# Mutating a nanobody against a cysteine-rich CPCC domain-containing protein

This site on a cysteine-rich CPCC domain-containing protein asks a binder to match acidic side chains, arginines, nonpolar groups and exposed backbone, spread across loops and helices. The binder was a 125-residue nanobody. All structures were computed, and so was every judgment of whether a mutation raised, lowered or preserved binding.

Target sequence: MREQRDGARATCPCCAYPTINGRAACEICALCGWEDDGQDDPEFAPGALRDPDAVAGGPNHDYSLTEARENYAAYTTMYRPTDRDFEHERAQSNVKRAIAAAYDRSVEGDATFAEADAEARALMDDLE

Starting nanobody: QVQLQESGGGLVQPGGSLRLSCAASGFTFYGSVMGWFRQAPGKEREFVAASFTASGRTNYADSVKGRFTISTDNAKNTVYLQMNSLNSGDTAVYYCAAGVFYYLNSRDPDNYDYWGQGTQVTVSS

Computed backbone of the complex, before any changes:
């Protein structure tokens, strides 16, 4: 169901996986670590939050959304290699990649979204 | 306002190549699923290819694997379909589509929120 209402999760603006219960509610994404303060691309974010290159100084400190996305693509986490949280997040990268792979099976048509989401949620219970 | 605008269709001989483009605006391109579908006269719209723009993962219909390549340019909010080794069975109107919020089966046209108006591809002998 494209307009999933009950039990639906939104996509994280950093990693794009459906890991957020509701957008712009300061929920921390379990996969990449981004705290969703409402920043997004210009077409999606209102007003002052429409610049993914900006460093807003909120819960993501001195990270821009653009940098967080680049770090996720490179390291499976929003964090820089120099950040104190980096090693902890990297230690869980195998589980995080398995979570992403579960969702990818849904997009590829190899599993339903309900099956993929159930597998991903079970794997999330293994995160520290 | 969401817009998807296809271009690059035309007439081509069997064995030829075409490159389709779809320029997207009015929604968040990063993290969307961008798809190509096609519809021949008297047939239902069928899946051709899809790309998840954040990860770069791709999915293809069996009938086009090895001949067609989907790609994206996130800086231009544009998705492409490179079509090689065209045959008469590829004659159709090709549609660009976008699914913007959820990881849903990319082969199912009902999972796409926005559609372009289509571009005609004709492979003539």
């Amino acid at each position: 169901m494209r307009e999933q209402r009950d039990g639906a999760r939104a996509t994280c603006p950093c990693c794009a996986y459906p890991t957020i219960n509701g957008r712009a509610a300061c929920e921390i994404c379990a996969l990449c670590g981004w705290e969703d303060d409402g920043q997004d691309d210009p077409e999606f974010a209102p007003g002052a939050l429409r610049d993914p290159d900006a460093v807003a100084g909120g819960p993501n400190h001195d990270y821009s959304l653009t940098e967080a996305r680049e770090n996720y693509a490179a390291y499976t986490t929003m964090y820089r290699p120099t950040d104190r949280d980096f090693e902890h997040e990297r230690a869980q990268s195998n589980v995080k990649r398995a979570i992403a792979a579960a969702y990818d099976r849904s997009v590829e048509g190899d599993a339903t979204f309900a099956e993929a989401d159930a597998e991903a949620r079970a794997l999330m219970d293994d995160l520290e | 306002q969401v817009q998807l605008q296809e271009s690059g269709g035309g007439l081509v001989q069997p064995g030829g190549s075409l490159r389709l483009s779809c320029a997207a605006s009015g929604f968040t391109f990063y993290g969307s699923v961008m798809g190509w579908f096609r519809q021949a006269p008297g047939k239902e719209r069928e899946f051709v290819a899809a790309s998840f723009t954040a990860s770069g993962r791709t999915n293809y219909a069996d009938s086009v694997k090895g001949r067609f390549t989907i790609s994206t340019d996130n800086a231009k909010n544009t998705v492409y379909l490179q079509m090689n080794s065209l045959n008469s069975g590829d004659t159709a109107v090709y549609y660009c589509a976008a699914g913007v919020f959820y990881y849903l089966n990319s082969r199912d046209p009902d999972n796409y929120d926005y559609w372009g108006q289509g571009t005609q591809v004709t492979v003539s002998s």

Numbering is sequential along each chain. In the starting model, the nanobody's CDR1 lay against target C14, D41, F44 and R69. CDR2 faced target D104 and E108, while CDR3 reached target P18, F113 and the stretch from S106 to E108. Each candidate was made from, and compared with, the incumbent, the best design up to that point.

## S55R

As a variant of the starting design, S55R was predicted to be about as effective a binder. In CDR2, serine had only grazed target Y17. Arginine lay against that residue, hydrogen-bonded to it and formed a salt bridge with target D104. The cost of desolvating and ordering a long, charged side chain may have offset these contacts. The mutation was not kept.

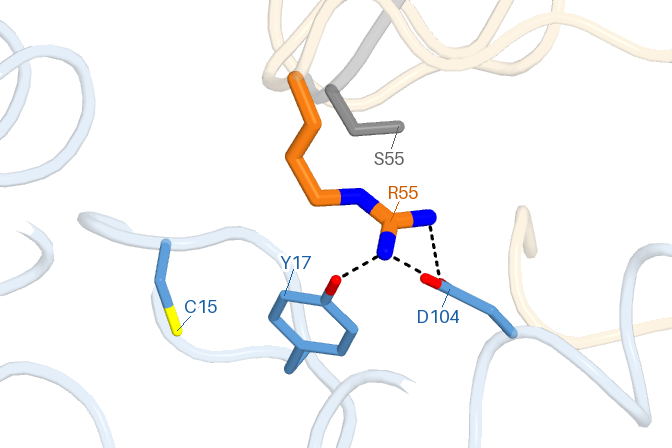
S55R beside target C15, Y17 and D104, with the old side chain gray, the new one orange and target residues blue. Here and below, any dashes link polar atoms that lie close in one sampled model; the text counts only contacts that most of the models share.

## G26V/Y30D/S106R

G26V/Y30D/S106R likely made the nanobody a far looser binder, and it was discarded. In CDR1, G26 had skimmed target E43, while Y30 had hydrogen-bonded to the backbone of target C14 and rested on target R69. In CDR3, S106 had hydrogen-bonded to the backbone of target V107. The candidate could not be placed reliably, so its contacts were unknown and no single mutation could be blamed.

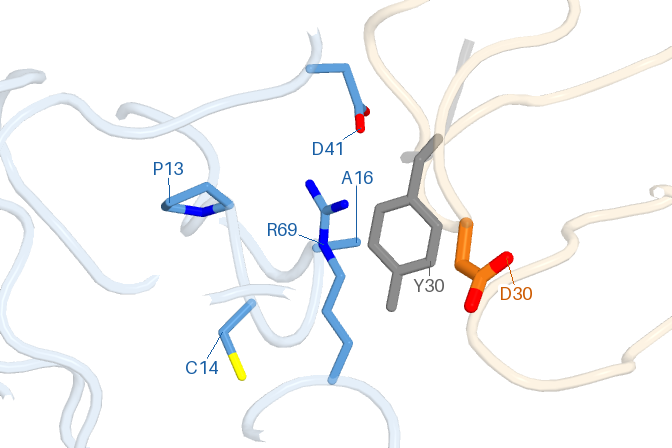
Y30D with target P13, C14, A16, D41 and R69.

## T28R

Introducing T28R was expected to leave binding essentially intact. The CDR1 threonine had rested on target D41 and F44. Arginine kept the F44 contact and formed a salt bridge with target D40, but also approached the positive charge of target R23. Attraction and repulsion may have cancelled, and the incumbent stayed.

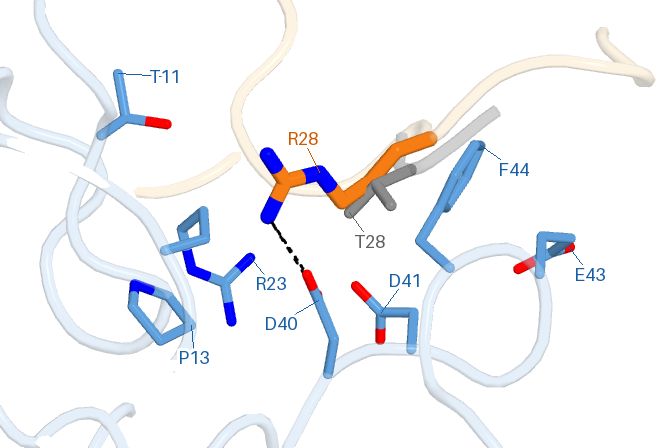
T28R among target R23, D40, D41 and F44.

## N105V

N105V, when placed in the incumbent, shifted predicted binding sharply downward and was dropped. The CDR3 asparagine had made only glancing contact with target S106, V107 and G109, yet no credible pose emerged with valine. The contacts did not explain so large a loss. A β-branched side chain may have disfavored the loop shape that its neighbors needed.

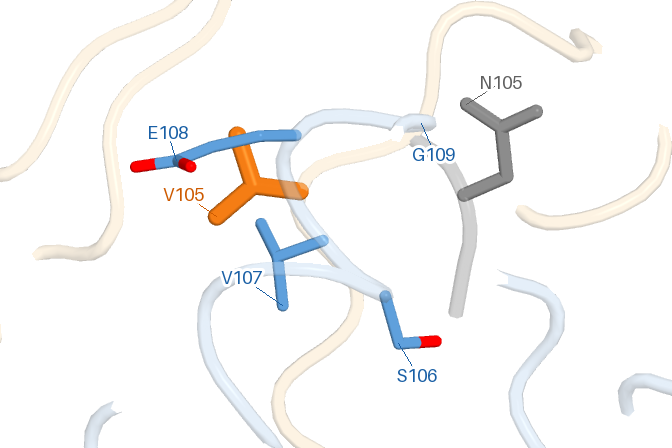
N105V laid onto the earlier design's pose, near target S106, V107, E108 and G109.

## V33I/F52I/S55R

The V33I/F52I/S55R variant was predicted to be a stronger binder and became the incumbent. Neither V33 in CDR1 nor F52 in CDR2 had made lasting contact with the target. Now I52 sat against target V107 and I33 brushed it, while R55 again engaged target Y17 and D104.

Since S55R alone had been neutral, the gain probably required one or both isoleucines, possibly together with the arginine. Their aliphatic side chains suit a valine, which offers only nonpolar surface.

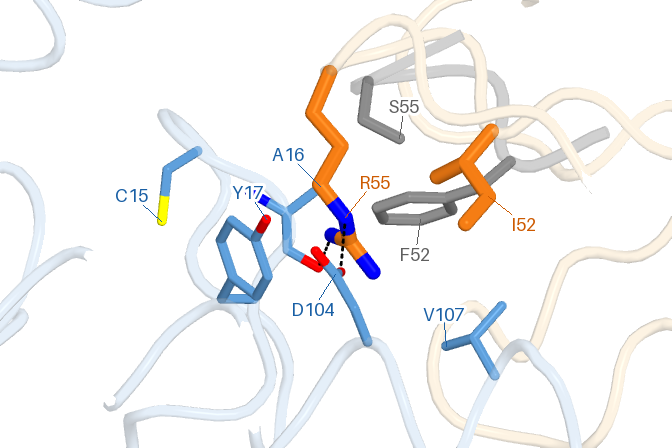
S55R and F52I with target A16, Y17, D104 and V107.

## N59F

N59F likely made the incumbent neither tighter nor looser and was not adopted. The CDR2 asparagine had touched target E108 and hydrogen-bonded to its backbone. Phenylalanine gave up that bond but lay against both target V107 and E108. Nanobody Y102 also reached target V107, while nanobody T28 lost its hydrogen bond to target E43. Added nonpolar contact appeared to balance the polar losses.

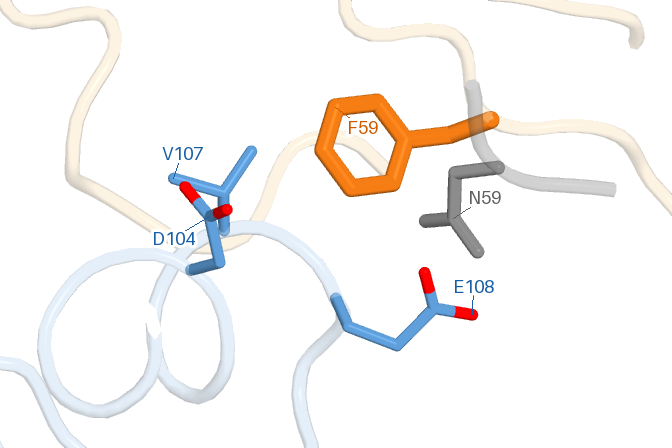
N59F beside target D104, V107 and E108.

## I33L/L104D/N111Q

Introducing I33L/L104D/N111Q was computed to preserve binding, and the incumbent stood. Nanobody positions 33 and 111 lost their faint contacts with target V107 and R5, respectively. In CDR3, L104 had leaned on target R5, whereas the aspartate hydrogen-bonded to the backbone of target F113. Nanobody N105 gained a backbone bond to target S106, but Y102 left target T11, and Y103 left target T11 and P18. CDR3 seemed to have traded one set of contacts for an equivalent one.

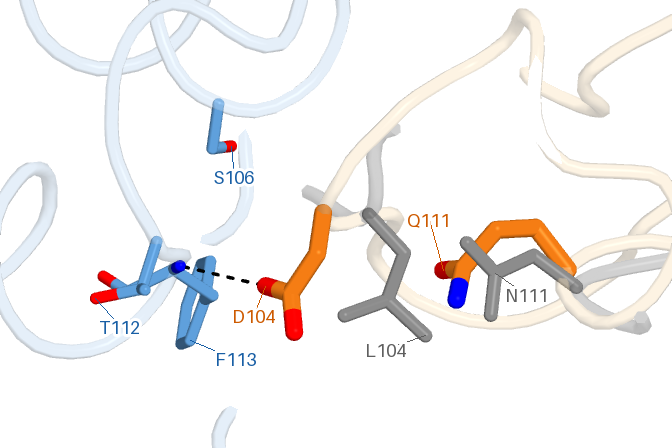
L104D and N111Q with target S106, T112 and F113, the old binder laid onto the new pose.

## T28S/Y30L/I33T

T28S/Y30L/I33T moved modelled binding in a strongly unfavorable direction and was rejected. All three mutations lay in CDR1. S28 touched target F44 in place of threonine's contacts with target D41 and E43. L30 lost tyrosine's hold on target C14 and R69, only grazing target D41, and T33 made no persistent contact. Smaller side chains probably loosened the loop's grip, though this candidate could not apportion the loss.

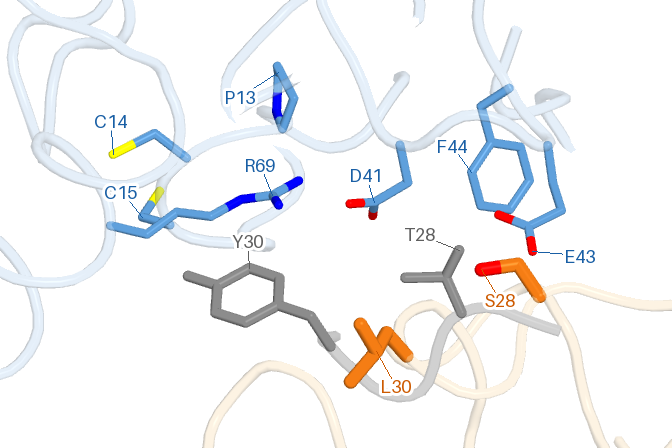
Y30L and T28S with target C14, D41, E43, F44 and R69.

## Y30T/L104F/N105H

As a variant of the incumbent, Y30T/L104F/N105H was predicted to be a much weaker binder and was set aside. It replaced the tyrosine at target C14 and R69, along with the CDR3 residues resting on target R5 and G109. No dependable pose was found. Positions 30 and 105 had both figured in earlier losses, but their effects could not be separated from that of L104F.

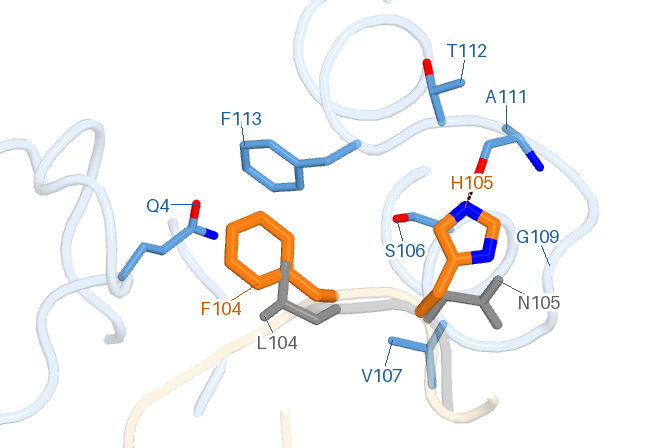
N105H and L104F near target S106, V107, G109 and F113.

## Y30S

Y30S likely made the nanobody a looser binder and was not kept. Serine lost the contacts with target C14 and R69 and only skimmed target R2, D41 and F44. Elsewhere, nanobody T28, Y103 and L104 came away from target D41, A8 and R5, respectively. A hydroxyl alone was apparently insufficient without the ring to carry it to the C14 backbone.

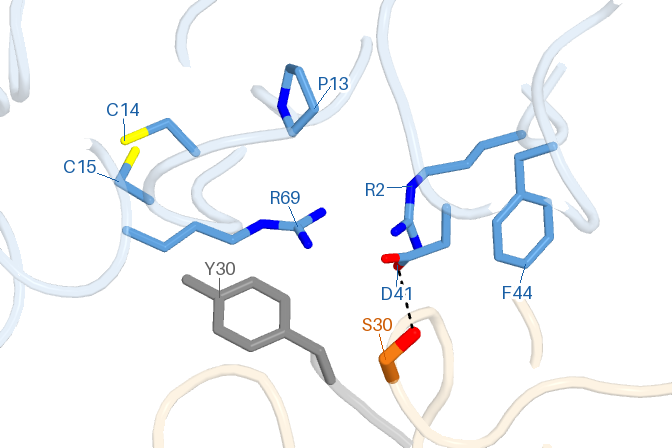
Y30S with target R2, C14, D41, F44 and R69.

## G31D

Introducing G31D was expected to lower binding, so glycine stayed. This CDR1 position had lightly touched target A16. Aspartate formed a salt bridge with target R2 but sat close to target D40 and D41. Repulsion from those carboxylates, or the loss of glycine's backbone freedom, may have outweighed the new pairing.

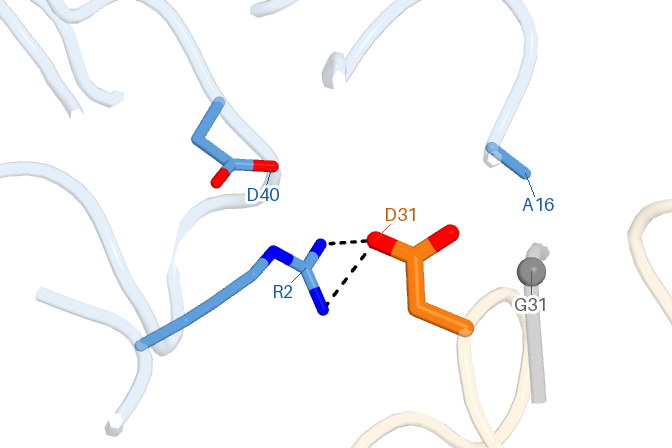
G31D with target R2, A16 and D40.

## Y30L

Y30L, placed alone in the incumbent, shifted predicted binding unfavorably and was discarded. Leucine again lost target C14 and R69 and merely brushed target D41. Together with Y30S, this suggested that neither a hydroxyl nor hydrophobic bulk could replace tyrosine's combination of reach, flat ring and hydrogen bonding. The loss was smaller than with T28S/Y30L/I33T, implying that the other mutations there had added to it.

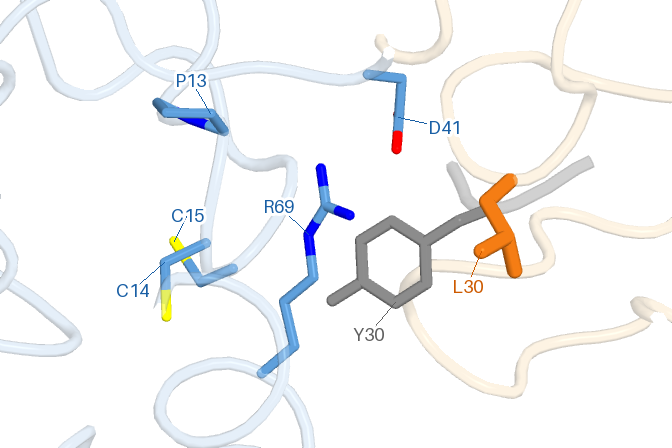
Y30L with target P13, C14, C15, D41 and R69.

## D110L

The D110L variant was modelled as about equally effective, leaving the incumbent in place. The CDR3 aspartate had only grazed target R5, and leucine made no consistent contact. The position probably lay too far toward the edge of the interface for its charge to matter.

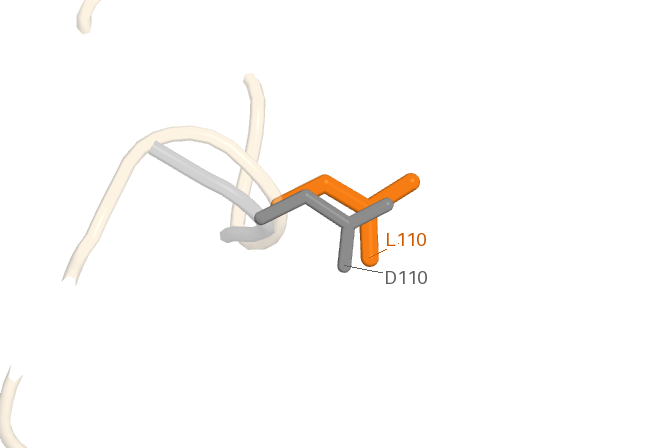
D110L, with no target residue close enough to be drawn.

## Y103I/N105G/R107K

Y103I/N105G/R107K likely loosened binding greatly and was rejected. Nanobody Y103 had contacted target A8, T11, P18 and F113, with a backbone hydrogen bond to target S106. Isoleucine retained only T11. G105 lost asparagine's contact with target G109, and K107 lost arginine's hydrogen bond to the backbone of target E108.

The pose shifted, with nanobody F101 leaving target E3 and Q4 and nanobody D110 gaining a backbone bond to target R5. Losing the ring's broad nonpolar contact was a plausible cause, but no candidate isolated it.

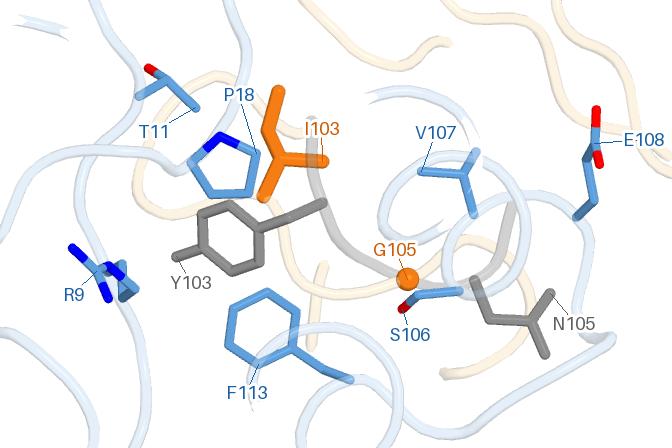
Y103I and N105G with target T11, P18, S106 and F113.

## R55W/F101Y/S106W

Introducing R55W/F101Y/S106W was predicted to lower binding, and none of it was carried forward. W55 still lay against target Y17 but lost the hydrogen bond to it and the salt bridge with target D104. Y101 kept phenylalanine's contacts with target E3, Q4 and R5. W106 touched target V107 and E108 and kept the backbone pairing with V107, but lost serine's side-chain bond. Nanobody T28, N59 and Y102 also shed contacts. Taken together, the added aromatic bulk did not seem to repay the lost polar interactions.

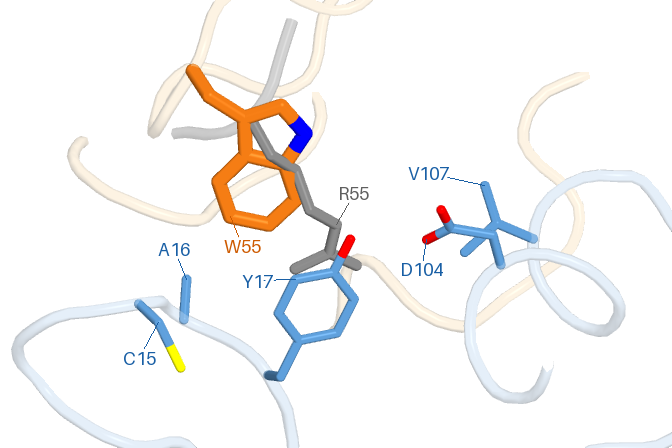
R55W with target A16, Y17, D104 and V107.

## T28Y/I33F/Y102R

T28Y/I33F/Y102R shifted computed binding downward and was dropped. Y28 stayed on target D41 and bonded to target E43 through its backbone, while F33 lost the light touch on target V107. In CDR3, R102 gave up tyrosine's contact with target T11 and only skimmed target Q4, R5 and V107. Nanobody F101 moved from target E3 and R5 toward R2 and F44, and Y103 left target A8. The new side chains may have unsettled the loops, with individual effects unresolved.

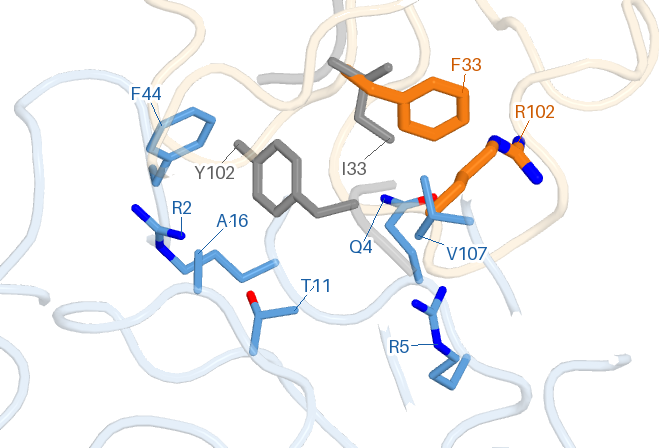
Y102R and I33F with target Q4, R5, T11 and V107.

## Y102G

As a variant of the incumbent, Y102G was predicted to be a stronger binder, and it took the incumbent's place. Tyrosine had rested on target T11, whereas glycine only grazed target T11 and V107. The gains came elsewhere, as nanobody I33 settled onto target V107, F101 onto target A8 and Y103 onto target R9, although T28 lost its bond to target E43. Removing the side chain, which Y102R had not done, probably gave the neighbors room or flexibility to fit more closely.

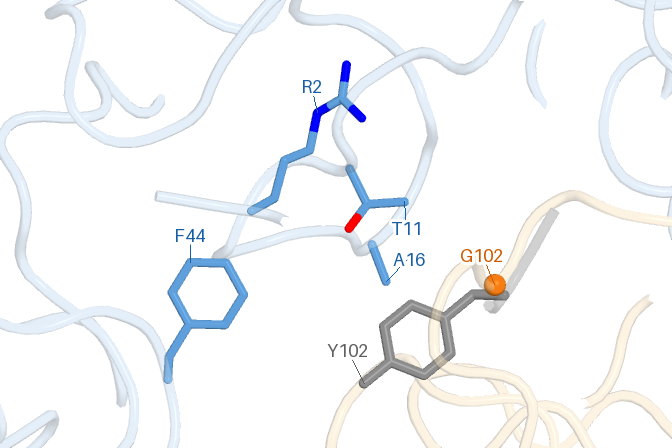
Y102G with target R2, T11, A16 and F44.

## Final design

The best design carried V33I/F52I/S55R/Y102G. It was predicted to bind far better than the starting nanobody, with moderate confidence in the modelled interface.

Final nanobody: QVQLQESGGGLVQPGGSLRLSCAASGFTFYGSIMGWFRQAPGKEREFVAASITARGRTNYADSVKGRFTISTDNAKNTVYLQMNSLNSGDTAVYYCAAGVFGYLNSRDPDNYDYWGQGTQVTVSS

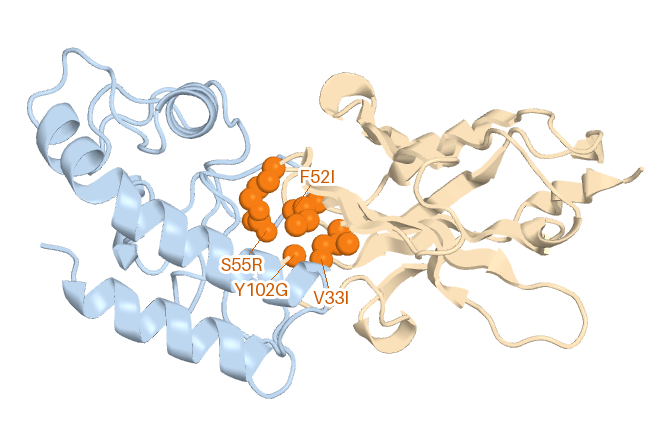
The final complex, with the target pale blue, the nanobody pale orange and side chains that differ from the start as orange spheres.

## What the target wants

The predictions favored tyrosine at nanobody position 30, bonded to the backbone of target C14 and resting on target R69. They also favored isoleucines at 33 and 52 around target V107, with arginine at 55 joining R57 against the acidic patch of target D104 and E108, although those three mutations improved predicted binding only as a set.

In CDR3, the favored arrangement was a glycine between aromatic residues, with F101 along target E3, Q4, R5 and A8, and Y103 across target R9, P18 and F113. Nanobody N105 lay against target G109, while the polar side chains of S106 and R107 bonded to the backbone of target V107 and E108.

The predictions argued against replacing nanobody Y30, putting valine at 105 or adding aspartate at 31 near target D40 and D41. Positions 28, 59 and 110 tolerated the single mutations tried, and a new salt bridge alone never improved predicted binding.